# Tuning an antibody against an Acidithiobacillus DUF4440 protein

The target, a DUF4440 domain-containing protein from Acidithiobacillus: MPSENALAIYLQELEESLLQSSVRKSERVSQLLAEGFFEFGSSGRTLSKGQIIASSHAESPVNRTATEFKVQLLAPQTALVTYRACRHGEPPVFTVRSSIWQQREGLWQMVFHQGTISTAPARA

The starting antibody Fv: VH: EVQLVQSGAEVKKPGSSVKVSCKASGYTFTKSFMHWVRQAPGQGLEWIGEIAVSKDITNYNQKFKDRATLTVDKSTSTAYMELSSLRSEDTAVYYCARGPMDERLFLALDIWGQGTLVTVSS VL: DIQMTQSPSSVSASVGDRVTITCKASQGNSDYLAWYQQKPGKSPKLLIYAAGNRASGVPSRFSDSGSGTDFTLTISSLQPEDFATYFCQQALNNQYTFGGGTKVEIK

The site ran from the target's N-terminal tail (M1 to S3) along a helix bearing hydrophobic A6, L7, I9 and Y10 and acidic E13 and E16. Beside it lay a strand-loop-strand segment, Q103 to W108, and a loop containing P76 and Q77.

Antibody residues carry H: or L: for heavy or light chain and are numbered sequentially along each; target residues have no prefix. Each step modified the parent, the best design so far. All structures and outcomes here were computed rather than measured, and real binding may differ.

## 1. L:N94->H

In CDR-L3, L:N94 hydrogen-bonded to S3 and the backbone of E4 and N5. The histidine variant was predicted to lose much of its affinity and was dropped. It had no reliable pose. A small amide probably suited the start of the helix better than a ring.

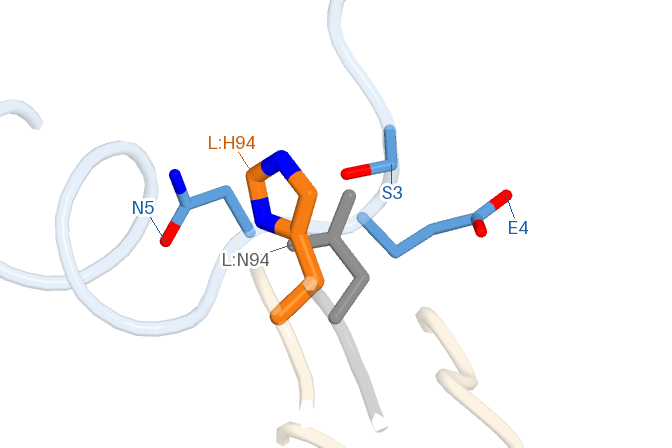
L:N94->H beside S3, E4 and N5, with the old side chain gray, the new one orange and target residues blue. Here and below, any dashes link polar atoms that lie close in one sampled model; only those that persist from model to model count as bonds in the text.

## 2. H:F33->W, L:D31->S, L:N94->Y

H:F33 in CDR-H1 rested against A6 and I9, L:D31 in CDR-L1 grazed Q77, and L:N94 held the start of the helix. The computed verdict was strongly detrimental, so the parent stayed. No dependable pose emerged. Losing the asparagine again may have been enough, though the other substitutions could have contributed.

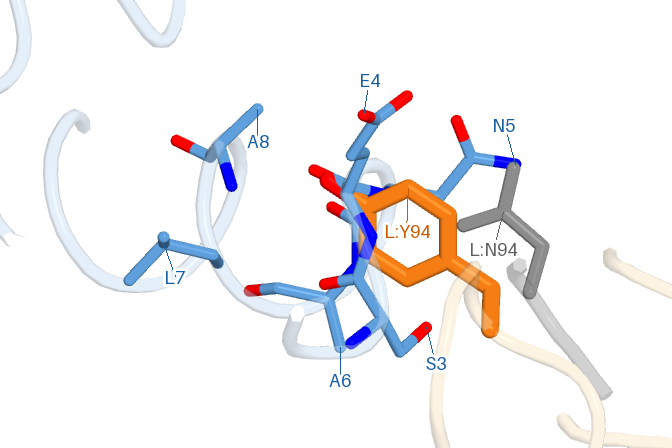
L:N94->Y near S3 to A8, with the variant laid onto the parent's pose.

## 3. H:D102->E

H:D102 in CDR-H3 only brushed Y10. With glutamate, the predicted hold on the target tightened, and this variant became the parent. H:E102 still made little contact, but H:R104 now leaned on G106. The charge was unchanged, so the extra methylene may have helped by adjusting how the loop sat.

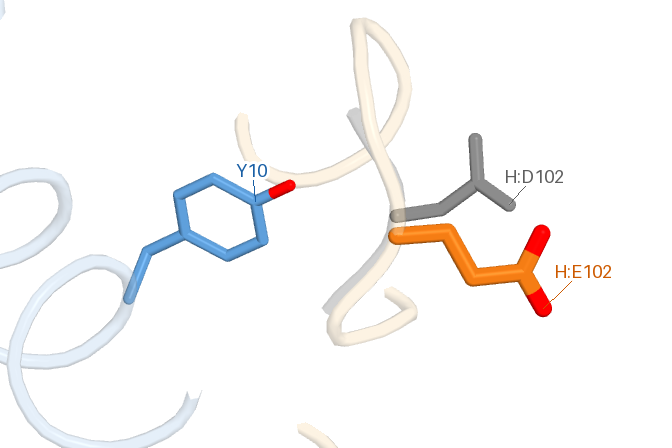
H:D102->E next to Y10.

## 4. H:E103->Q, L:D31->Y, L:Q95->L

H:E103 in CDR-H3 lay against Y10 and L107, its backbone hydrogen-bonded to Y10. L:D31 grazed Q77, and L:Q95 in CDR-L3 had no lasting contact. With these substitutions, the modelled binder appeared to outbind the parent, and all were carried forward.

H:Q103 kept the Y10 bond, packed against L107 and W108, and hydrogen-bonded to the W108 backbone. L:Y31 covered E105 and G106 and bonded to the E105 backbone, while L:L95 stayed clear. H:R104 gained a backbone-to-backbone bond with G106, and L:Y32 traded its bond to Q103 for contact with G106. An amide can donate a hydrogen bond where a carboxylate cannot, and tyrosine reaches farther than aspartate, so either may have helped grip this segment.

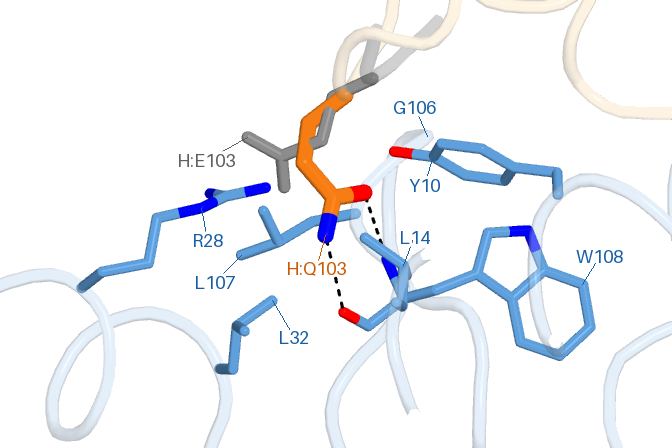
H:E103->Q among Y10, R28, L107 and W108.

## 5. H:K55->R

H:K55 in CDR-H2 formed salt bridges with E13 and E16. With arginine introduced, binding was expected to stay about the same, and the parent was retained. H:R55 hydrogen-bonded to Q12 instead, suggesting that those bridges could be exchanged for another polar contact at little cost.

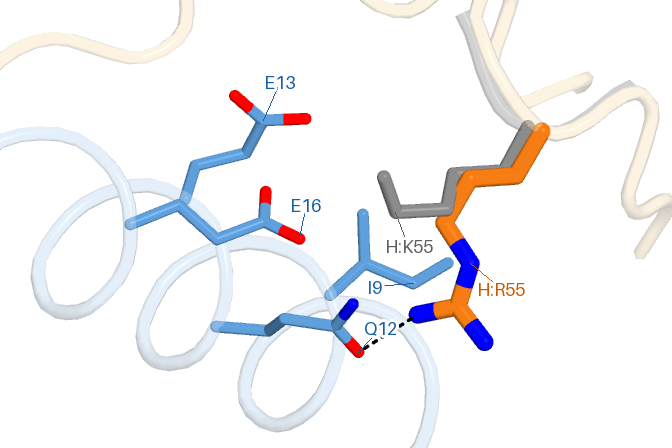
H:K55->R near Q12, E13 and E16.

## 6. H:F33->M, H:E102->W, H:L107->S

H:F33 covered A6 and I9, H:E102 brushed Y10, and H:L107 in CDR-H3 lightly touched S3 and A6. Carrying these substitutions, the binder formed a far weaker predicted interaction and was discarded. It could not be placed reliably. Lost hydrophobic packing or crowding by tryptophan are both possible causes.

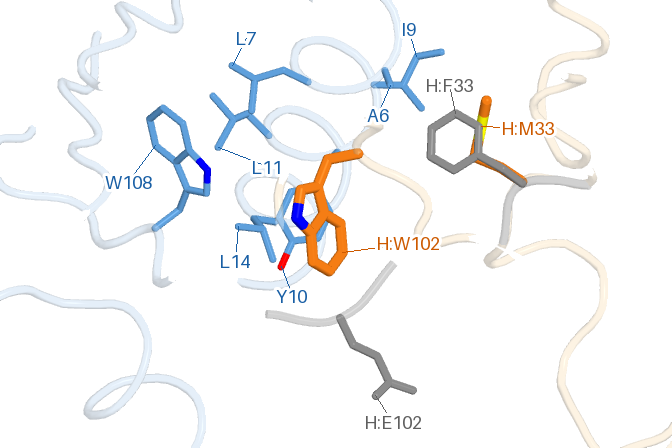
H:E102->W and H:F33->M near A6, I9 and Y10, with the variant laid onto the parent's pose.

## 7. H:R104->G

H:R104 in CDR-H3 bonded to the backbones of E105 and G106 and leaned on G106. The glycine variant was predicted to lose affinity and was not kept. H:G104 scarcely reached G106, and both L:Y31 and L:Y32 lost contacts with that target loop. Arginine probably steadied a patch shared by both chains, whereas glycine added flexibility.

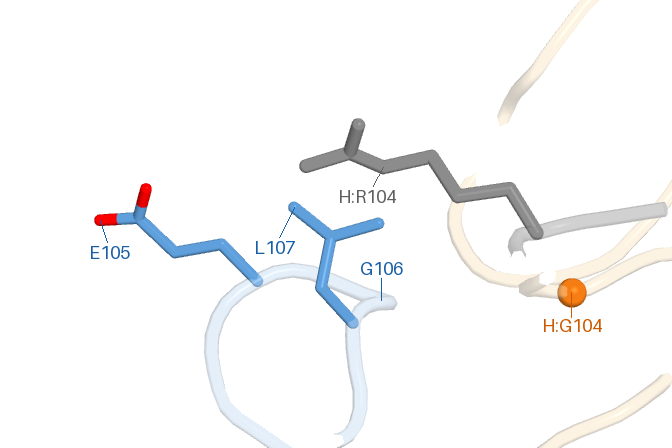
H:R104->G beside E105, G106 and L107.

## 8. H:M101->I, L:S30->R, L:Y31->D

H:M101 in CDR-H3 lay across Y10 and E13. In CDR-L1, L:S30 had no stable contact, while L:Y31 held E105 and G106. The prediction judged this set highly detrimental, leaving the parent in place.

H:I101 touched the same residues as methionine, and L:R30 found no partner. L:D31 bonded to Q77 instead of the E105 loop, and neighbouring contacts with G106 and W108 disappeared. Replacing tyrosine with an acid near E105 is a plausible cause, though it was not isolated.

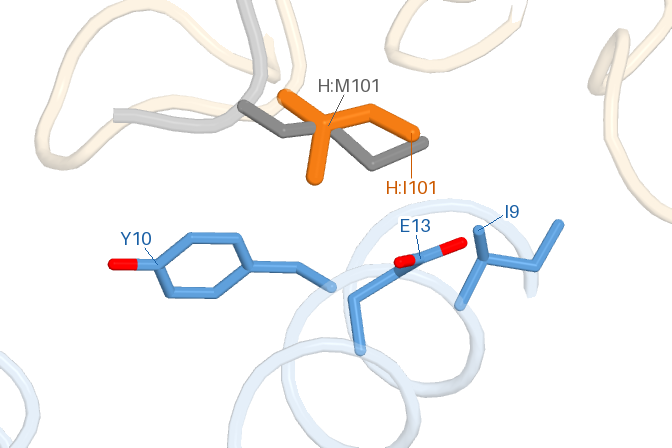
H:M101->I against I9, Y10 and E13.

## 9. H:K31->R, H:M101->Y, L:Y96->L

H:K31 in CDR-H1 formed a salt bridge with E13, H:M101 covered Y10 and E13, and L:Y96 in CDR-L3 skimmed A6. With these substitutions, the modelled hold loosened greatly, and the parent stayed. The pose was too uncertain to explain why, although a rigid ring might fit poorly where flexible methionine had been.

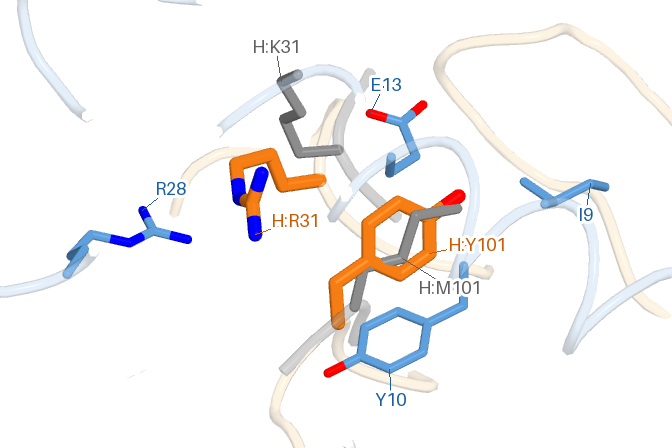
H:M101->Y and H:K31->R near Y10, E13 and R28.

## 10. H:I57->D, L:Y31->L, L:Y32->L, L:N93->Y

H:I57 in CDR-H2 rested on I9, the CDR-L1 tyrosines engaged E105, G106 and W108 between them, and L:N93 in CDR-L3 grazed M1. In the prediction, the variant appeared to fall far short of the parent and was dropped. No trustworthy pose was found. Placing a charge against I9 could be costly, as could removing the tyrosines' hydrogen-bonding hydroxyls.

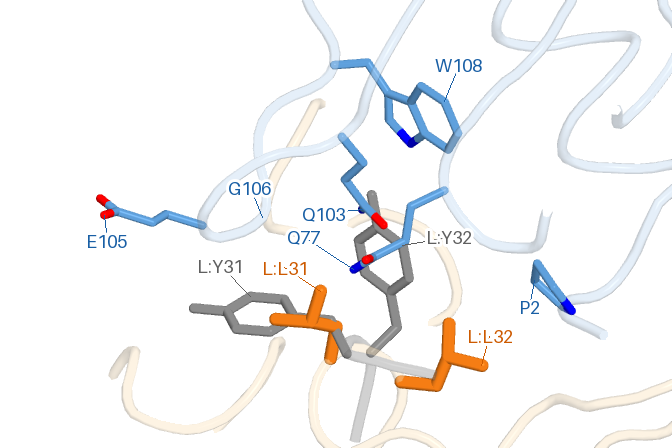
L:Y31->L and L:Y32->L near Q103, E105, G106 and W108.

## 11. L:G28->F

L:G28 in CDR-L1 made no persistent contact. With phenylalanine there, predicted binding stayed about the same, and the parent was kept. The ring did not engage the target either, probably because it lay too far away.

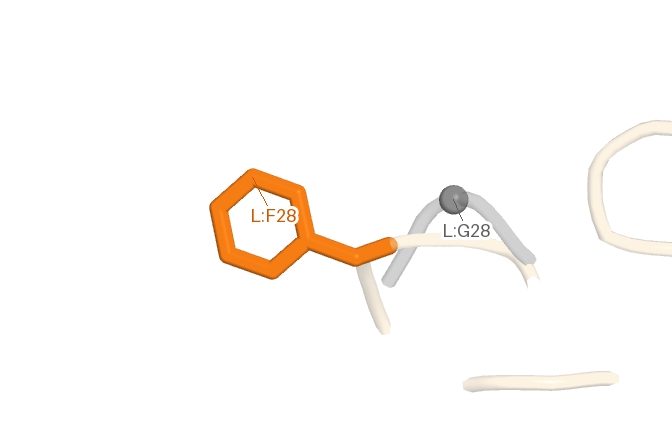
L:G28->F, with the parent laid onto the new pose and no target residue close enough to draw.

## 12. H:E102->S, H:Q103->L, L:S30->R, L:Y31->N

H:E102 brushed Y10, H:Q103 engaged Y10, L107 and W108, L:S30 stood clear, and L:Y31 held the E105 loop. Carrying this set, the binder formed a much weaker computed interaction and was set aside.

H:L103 retained Y10 and L107 but lost W108, and L:N31 merely grazed Q77. CDR-H3 seemed to shift: the H:S102 backbone bonded to Y10, H:L105 gained contacts, and H:F106 left A6 and L7. The new contacts apparently could not make up for those lost.

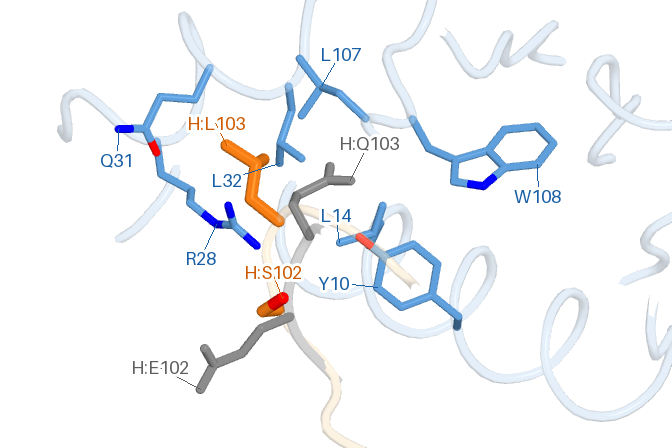
H:Q103->L and H:E102->S around Y10, L107 and W108.

## 13. H:E102->D

This substitution restored the starting residue where H:E102 lightly touched Y10. The variant was expected to lose affinity, so glutamate stayed. Aspartate also brushed Y10, but H:R104 and L:Y32 let go of G106. As in step 3, the longer side chain seemed to act through its neighbours.

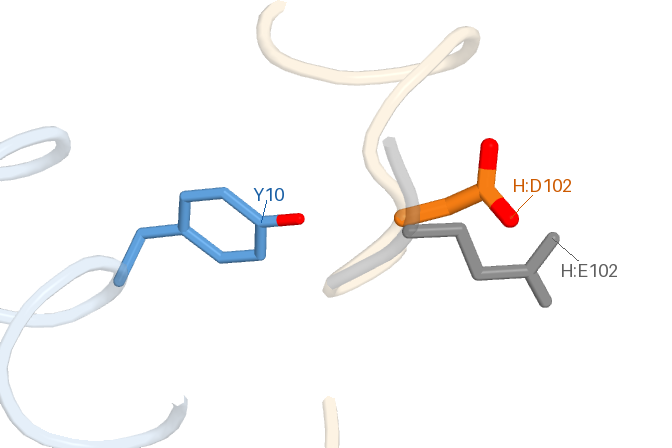
H:E102->D next to Y10.

## 14. H:K55->R, H:E102->S, H:Q103->F, L:Y31->L

H:K55 paired with E13 and E16, H:E102 skimmed Y10, H:Q103 linked Y10 with L107 and W108, and L:Y31 covered E105 and G106. The computed verdict was severely detrimental, and the parent remained. No reliable pose resulted. Neither phenylalanine nor leucine can form side-chain hydrogen bonds, which may have mattered beside the target's backbone.

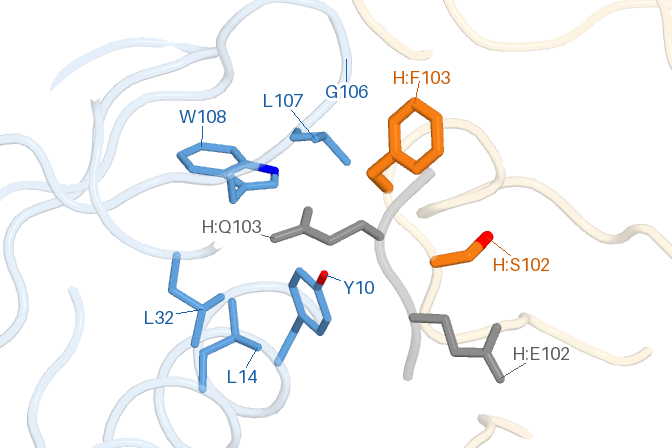
H:Q103->F and H:E102->S around Y10, L107 and W108.

## 15. H:K55->R, H:G99->A, L:S30->R, L:L33->F

Only H:K55, bridging to E13 and E16, consistently touched the target; H:G99 in CDR-H3 and the CDR-L1 residues did not. With these substitutions, the predicted hold tightened, making this the new parent.

H:R55 kept both salt bridges and added packing against Q12, while the other new residues stayed off the target. H:Q103 settled against Y10, H:F106 reached W108, and L:Y32 regained its bond to Q103, although some contacts with E105 and G106 were lost. Since arginine alone had made little difference, the noncontacting substitutions may have helped by reshaping the loops.

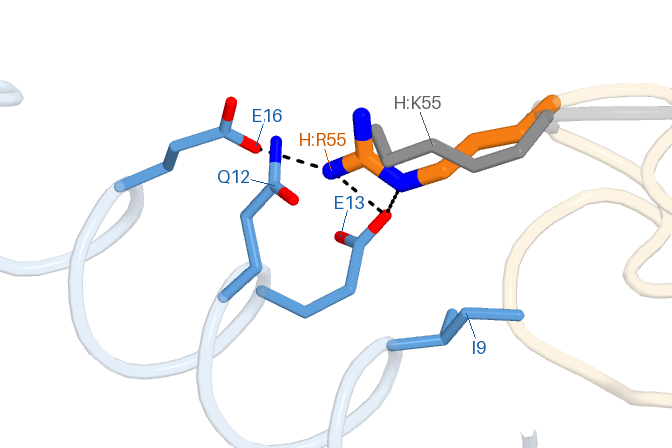
H:K55->R alongside I9, Q12, E13 and E16.

## 16. L:N93->Q

L:N93 now formed a backbone-to-backbone hydrogen bond with M1. With glutamine in place, the modelled binder appeared to match the parent, which was retained. L:Q93 bonded to P2 as well, but these were main-chain contacts, so a longer amide probably offered little.

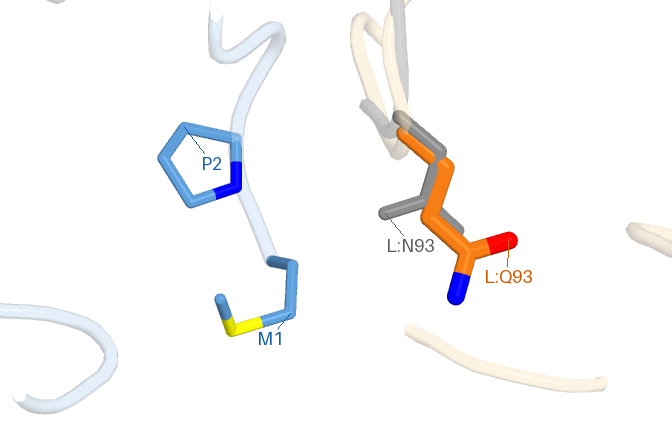
L:N93->Q beside M1 and P2.

## 17. H:Q103->E

H:Q103 nestled against Y10, L107 and W108, with hydrogen bonds to Y10 and the W108 backbone. With glutamate reintroduced, binding was predicted to weaken sharply, and glutamine stayed. H:E103 kept L107 and gained a salt bridge with R28, but lost Y10 and W108; H:F106 also left W108. The side chains are nearly the same size, so this lone substitution suggests that a neutral hydrogen-bond donor was worth more here than a charge pair.

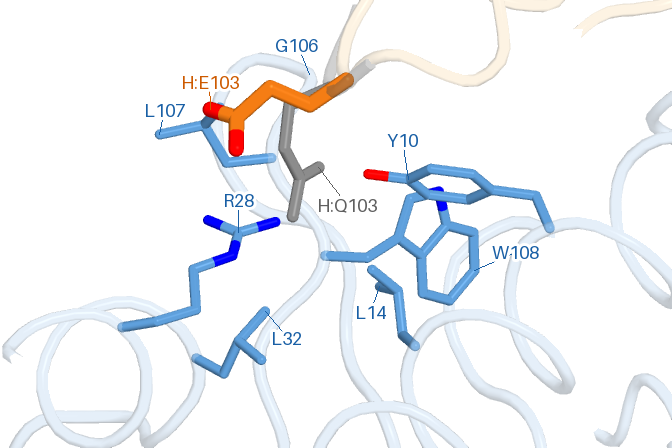
H:Q103->E among Y10, R28, L107 and W108.

## The resulting design

The best design came from step 15, with a confidently modelled interface and far better predicted binding than the start. It carried H:K55->R, H:G99->A, H:D102->E, H:E103->Q, L:S30->R, L:D31->Y, L:L33->F and L:Q95->L.

Its sequence: VH: EVQLVQSGAEVKKPGSSVKVSCKASGYTFTKSFMHWVRQAPGQGLEWIGEIAVSRDITNYNQKFKDRATLTVDKSTSTAYMELSSLRSEDTAVYYCARAPMEQRLFLALDIWGQGTLVTVSS VL: DIQMTQSPSSVSASVGDRVTITCKASQGNRYYFAWYQQKPGKSPKLLIYAAGNRASGVPSRFSDSGSGTDFTLTISSLQPEDFATYFCQQALNNLYTFGGGTKVEIK

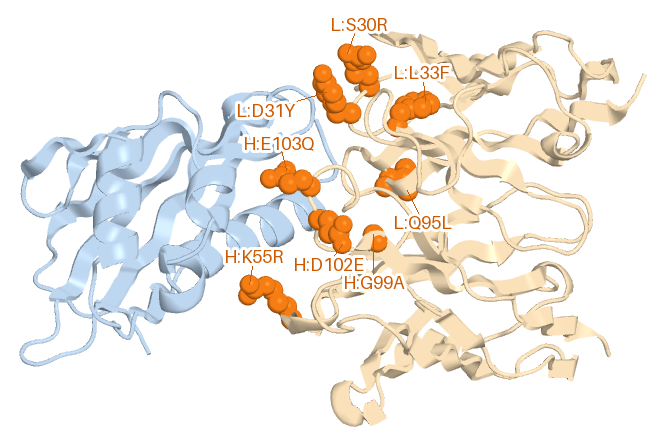
The whole final complex, with the target pale blue, the binder pale orange and side chains that differ from the start as orange spheres.

## What this target wants

The predictions favored gripping the N-terminal helix and the Q103 to W108 segment together. The clearest preferences were in CDR-H3: glutamine over glutamate at H:103 to bond with the W108 backbone, arginine over glycine at H:104 against the E105 loop, and glutamate over aspartate at H:102, apparently as indirect support. Tyrosines at L:31 and L:32 completed that patch, though they were changed only alongside other residues.

Along the helix, the favored designs kept hydrophobic H:F33, H:I57, H:M101 and H:F106 against A6, L7, I9 and Y10. They also had a small amide at L:94 for the helix's first turn and a positive side chain at H:55 facing E13 and E16.

The predictions argued against rings at L:94 and an acid at H:103, even with R28 in reach. Combinations that made H:103 purely hydrophobic or removed L:Y31 also fared badly, which suggests preserving the side chains that hydrogen-bond to this target's backbone.